The starting design is a 119-residue nanobody that sits with all three CDR loops against a largely helical face of its target, a UPF0033 domain-containing protein from Thermoproteaceae. Every structure and effect here is computed, with no experimental confirmation.

The target: MEIIDVSGQQCPDPLKNVASVLANAPSGARFKIITDDYVCYMMLRRLMALNDVKILEADEGGPYTLVVEK

The starting nanobody: EVQLVESGGGLVQPGGSLTLSCAASGFTGIILSMAWYRQAPGKKRELVAGIGVISGTKYMDSVKGRFTISRDNAKNSVYLQMNSLRAEDTAVYYCATELFWDGETKDVWGQGTLVTVSS

The predicted pose of the binder on its target:
Amino acid sequence: MEIIDVSGQQCPDPLKNVASVLANAPSGARFKIITDDYVCYMMLRRLMALNDVKILEADEGGPYTLVVEK
Amino acid sequence: EVQLVESGGGLVQPGGSLTLSCAASGFTGIILSMAWYRQAPGKKRELVAGIGVISGTKYMDSVKGRFTISRDNAKNSVYLQMNSLRAEDTAVYYCATELFWDGETKDVWGQGTLVTVSS
């Protein structure tokens, strides 16, 4: 499972990066996304919902992580 | 300043085809989704088709099978291929986007492009 760690970065750049990676990924590909920014974490969740990407796991205990499946 | 520029409208005969284009510029954020709406004289604006930045499309029932929405992420552009056009498709078509920019989500609309379907 590929890891996309964008800790220390502010949106929108992490959103652009994740969107590009997922757009080019095959169906069923899984990614773990790590961010330390709450606003960016919430926007990542919105991005997944708007694009019918499954959120398999979410951890808000620090840092924020999402495991997603295209 | 964020700008959405629609193009591709015009006059076409019933059964004909048109391709609408919408290009977004003037921002440093990210487009979360793009959609086409239409409004005929005296009617409410209605969603025609929407597309996500990664995947996912949706269409109103009356255009399914006739219209295809697509996007080019590198150009921040969305397209609407309209086939088998009917008189009831006559309307001003608007491109709309949901953006994340400057710490908040914004809805941005284009100026509209007229599609007239008439013999």

Numbering runs sequentially along each chain, without an antibody scheme. In CDR1, the backbone of T28 hydrogen-bonds to target K16, I30 lies against target L15 and K16, and L32 rests on target L50. In CDR2, V53, I54 and S55 make backbone hydrogen bonds to target N51, and I54 nestles among target A19, L22, L47 and V53. In CDR3, E98 forms a salt bridge with target R46, while F100 covers target C11, L15, V39 and M43. Each step mutates the best design so far, which I call the template.

Introduced together into the starting design, V53H and T105W produce a predicted loss in binding. Binder V53 holds target N51 through its backbone, and T105 only grazes target M43. Both give way to bulkier rings, and the variant cannot be placed reliably. Crowding is plausible, but I can't assign it to either site.

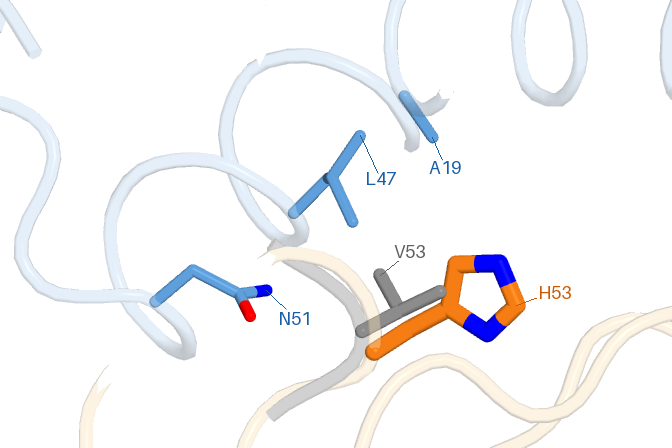
V53H near target A19, L47 and N51, with the old side chain gray, the new one orange and target residues blue, as in all close-ups. These views use one predicted model apiece and draw its polar contacts as dashes; a bond that most other predictions lack is treated as absent in the text.

The binder with G29D is predicted to bind about as well as the template. The glycine brushes target P12 and K16, and the aspartate brushes only K16. An acid beside a lysine could form a salt bridge, but none appears, and the glycine stays.

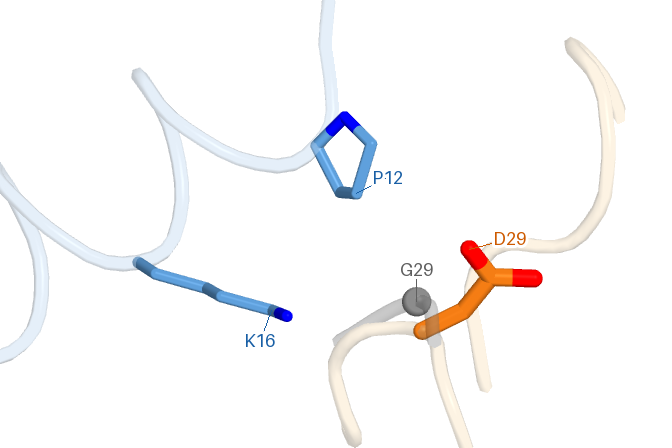
G29D beside target P12 and K16.

My read of the prediction for T105I is probably no real difference in affinity. The threonine is just within reach of target M43, and although isoleucine should suit a methionine neighbour, there is no dependable pose to show a new contact. The template is unchanged.

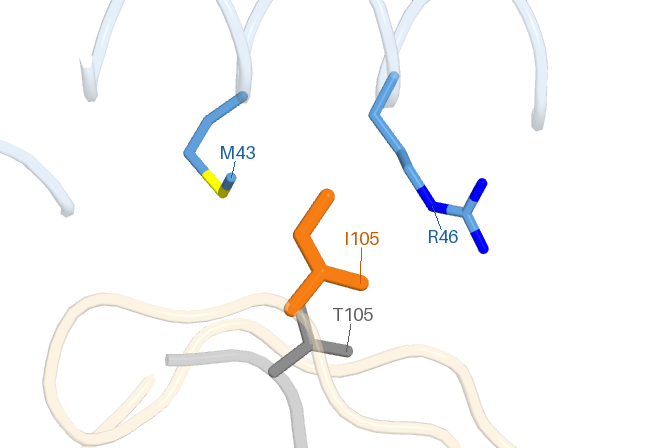
T105I with target M43 and R46.

With S55Q, predicted binding is better. The serine's hydrogen bonds go only to target N51, whereas the longer glutamine bonds to the backbone of both N51 and D52 and lies against target K70. Its reach probably lets the amide use polar groups that serine cannot get to. Across the interface, binder F100 also picks up target P12. This becomes the template.

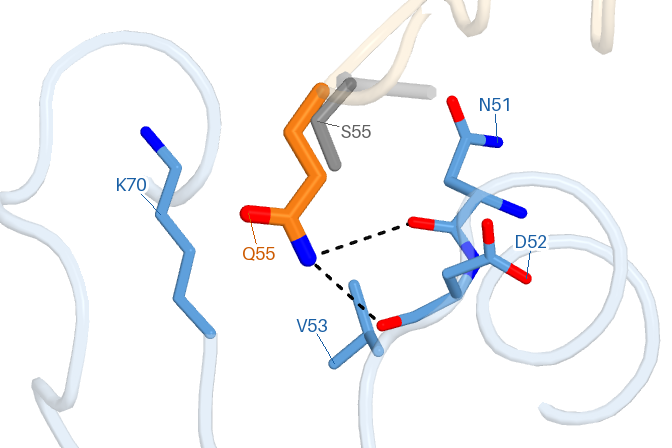
S55Q with target N51, D52, V53 and K70.

The computed change in binding for I54L is a decrease. Binder I54 fills the hydrophobic patch of target A19, L22, L47 and V53 while its backbone holds N51. Leucine has the same volume but branches one carbon farther out, and its placement is uncertain. I infer that shape matters here as well as hydrophobicity, and I54 stays.

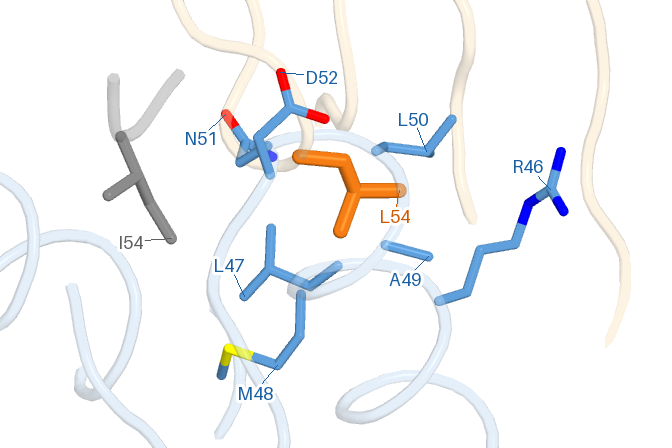
I54L laid onto the earlier design's pose, with target R46 through D52.

If I54L and Q55G go in together, the predicted verdict is a large impairment. The isoleucine in the hydrophobic patch is again replaced, and now the side chain that reaches target D52 and K70 goes too. No convincing pose remains. The drop exceeds that of I54L alone, suggesting that glycine adds a cost in this pairing, through lost contacts or a looser loop.

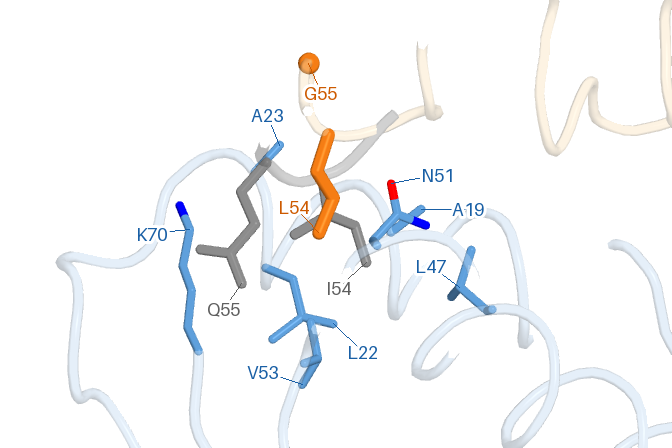
I54L and Q55G with target A19, L22, L47, N51, V53 and K70.

Added to the template, I30Q and V53I produce a gain in predicted binding. Binder Q30 lies against target L15 and K16 just as the isoleucine does, presumably using its methylene groups. Binder I53 keeps the backbone bond to target N51 and, with its extra carbon, now meets target L47. That contact is a tempting explanation, but neither mutation is tested alone. Both join S55Q in the template.

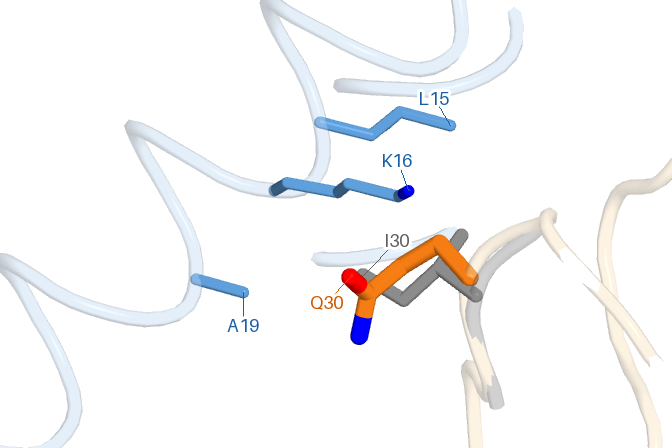
I30Q with target L15, K16 and A19.

The binder with E98R and T105S is predicted to be far weaker than the template, and has no well-defined pose. E98R puts a positive charge where an acid pairs with target R46. T105S removes a methyl group from a residue that by now rests on target M43. Charge repulsion is my main suspect, though this step does not separate the two.

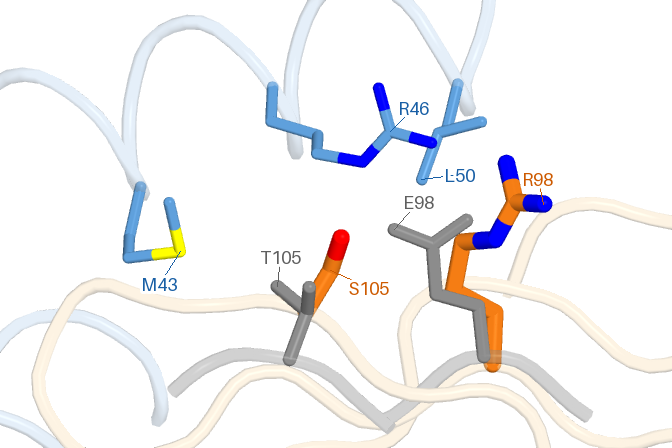
E98R and T105S laid onto the earlier design's pose, with target M43, R46 and L50.

For I53N with F100V, I read the prediction as a large loss in affinity. Asparagine puts a polar amide where binder I53 meets target L47, and valine is probably too short to span target C11, P12, L15, V39 and M43 as the F100 ring does. Either could explain why the variant has no settled position, and neither is kept.

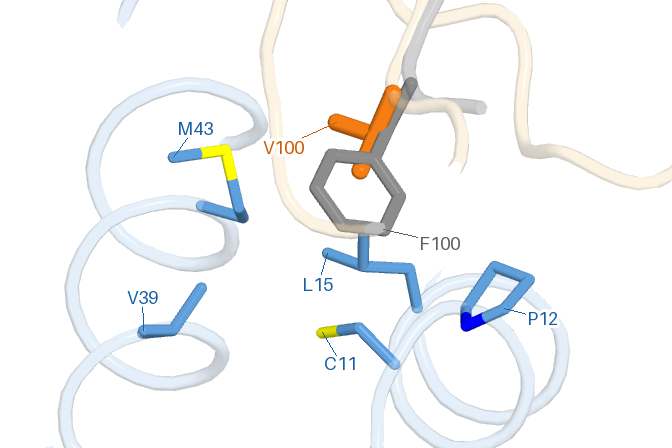
F100V with target C11, P12, L15, V39 and M43.

With G56K, modelled binding is far worse. The glycine only skims target D52, and the lysine variant gives no trustworthy pose, so the contacts don't explain the loss. A lysine near an aspartate looks attractive, but CDR2 may need the small size or unusual backbone angles of glycine here.

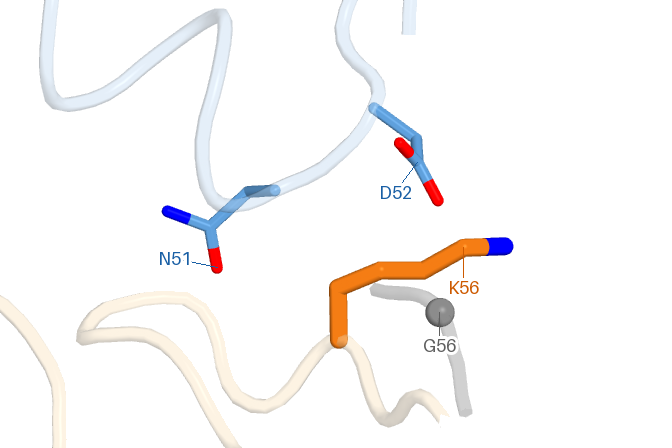
G56K beside target N51 and D52.

For T105P, the computed change in binding is an increase. Threonine and proline both rest on target M43, so no new partner accounts for it. Proline restricts the backbone and may hold CDR3 in a useful shape while offering the methionine a nonpolar ring. The template now carries T105P as well.

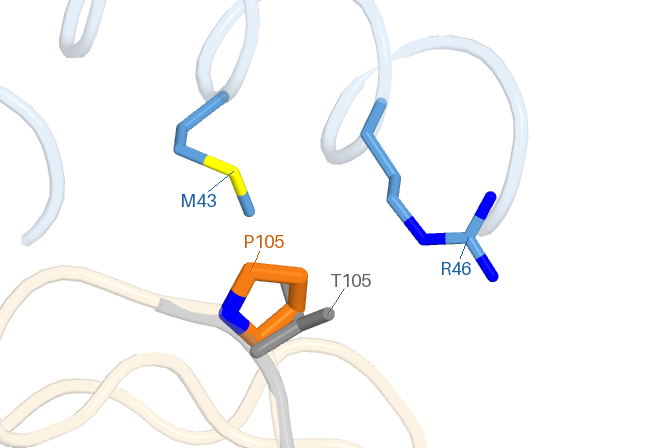
T105P with target M43 and R46.

If G52A and Q55G are introduced, the prediction is a severe impairment. Binder G52 lightly touches target L50 and N51, while Q55 bonds to the backbone of target D52 and leans on K70. The pair adds bulk at one point in CDR2 and strips a side chain from another, leaving the docking too uncertain to say which matters more.

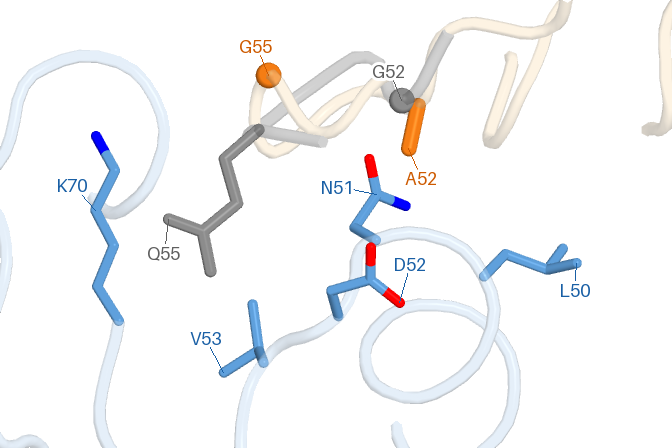
G52A and Q55G laid onto the earlier design's pose, with target L50, N51, D52, V53 and K70.

Introduced alone into the same template, G52A produces a large predicted loss in binding. The new methyl presses on target N51, which the glycine hardly touches. Meanwhile binder L32 loses its contact with target L47 and its backbone bond to N51, and binder I53 loses target A19. The methyl seems to act as a wedge, making a local contact at its neighbours' expense. Glycine stays.

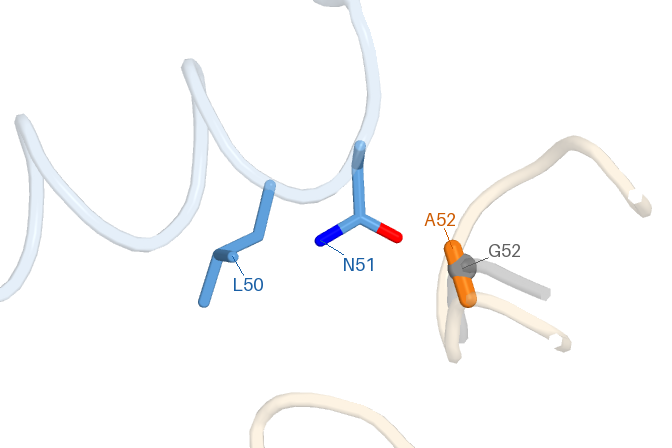
G52A beside target L50 and N51.

The binder with S33E and G56K is predicted to bind far more weakly than the template. Binder S33 sits against target L50, an unpromising neighbour for a charged glutamate, and G56 lies at the edge of target D52. The variant cannot be positioned with any certainty. Since G56K alone is very costly in an earlier template, this says little about S33E.

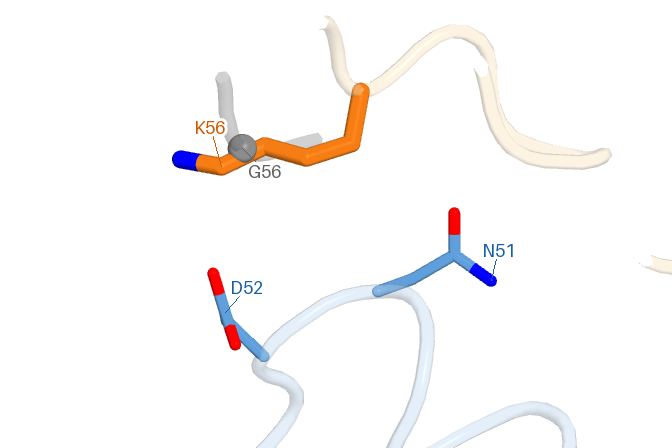
G56K, from the pair with S33E, near target N51 and D52.

My read on I54L, now in the template carrying I30Q, V53I, S55Q and T105P, is a large loss in predicted affinity. Here I54 touches target K70 as well as A19, L22, L47, N51 and V53, and leucine again yields no reliable pose. The penalty is greater than for the earlier single mutation, perhaps because a closer fit is less forgiving of altered branching.

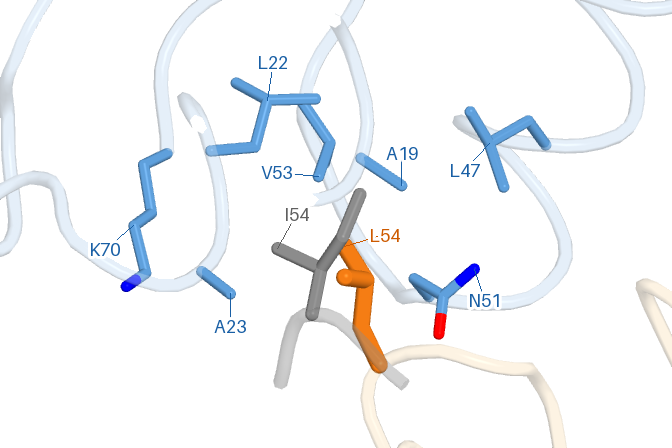
I54L with target A19, L22, A23, L47, N51, V53 and K70.

With W101S, predicted binding is worse. Neither tryptophan nor serine keeps a steady hold on the target, so direct contacts offer no explanation. The large ring may support CDR3 and help position the adjacent F100. The tryptophan is retained.

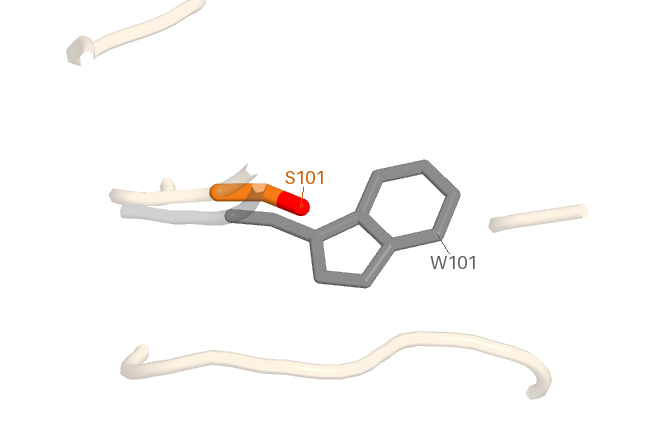
W101S, with no target residue close enough to draw.

The best design overall carries I30Q, V53I, S55Q and T105P. It is predicted to bind far better than the start, with moderate confidence in the modelled interface.

Its sequence: EVQLVESGGGLVQPGGSLTLSCAASGFTGQILSMAWYRQAPGKKRELVAGIGIIQGTKYMDSVKGRFTISRDNAKNSVYLQMNSLRAEDTAVYYCATELFWDGEPKDVWGQGTLVTVSS

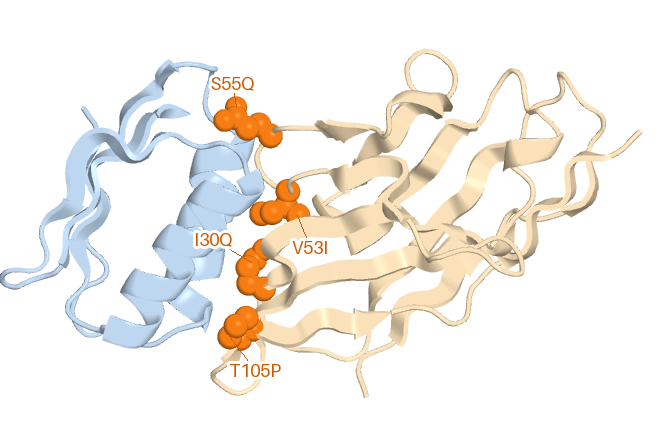
The final complex, with the target pale blue, the binder pale orange and side chains that differ from the start as orange spheres.

Against this target, the predictions favor a binder that grips target N51 through backbone hydrogen bonds, here from binder positions 32, 53 and 54, and covers the nonpolar surface nearby. That means isoleucine at 54 for the patch around target A19, L22 and L47, an aliphatic residue such as isoleucine at 53, and L32 and S33 over target L50. A long polar side chain, glutamine, suits 55, where it reaches target D52 and K70. Binder T28 and Q30 hold the edge at target K16. In CDR3 the predictions favor proline at 105 against target M43 and tryptophan at 101. They also support keeping an aromatic ring at 100 over the patch around target L15 and V39, and an acid at 98 opposite target R46, although those two are changed only in paired mutations.

The predictions argue against leucine at 54 and against adding side chains at glycines 52 and 56, even where a new contact looks available. On the weaker evidence of pairs, they also disfavor glycine at 55, a polar residue at 53, a positive charge at 98 and a small side chain at 100.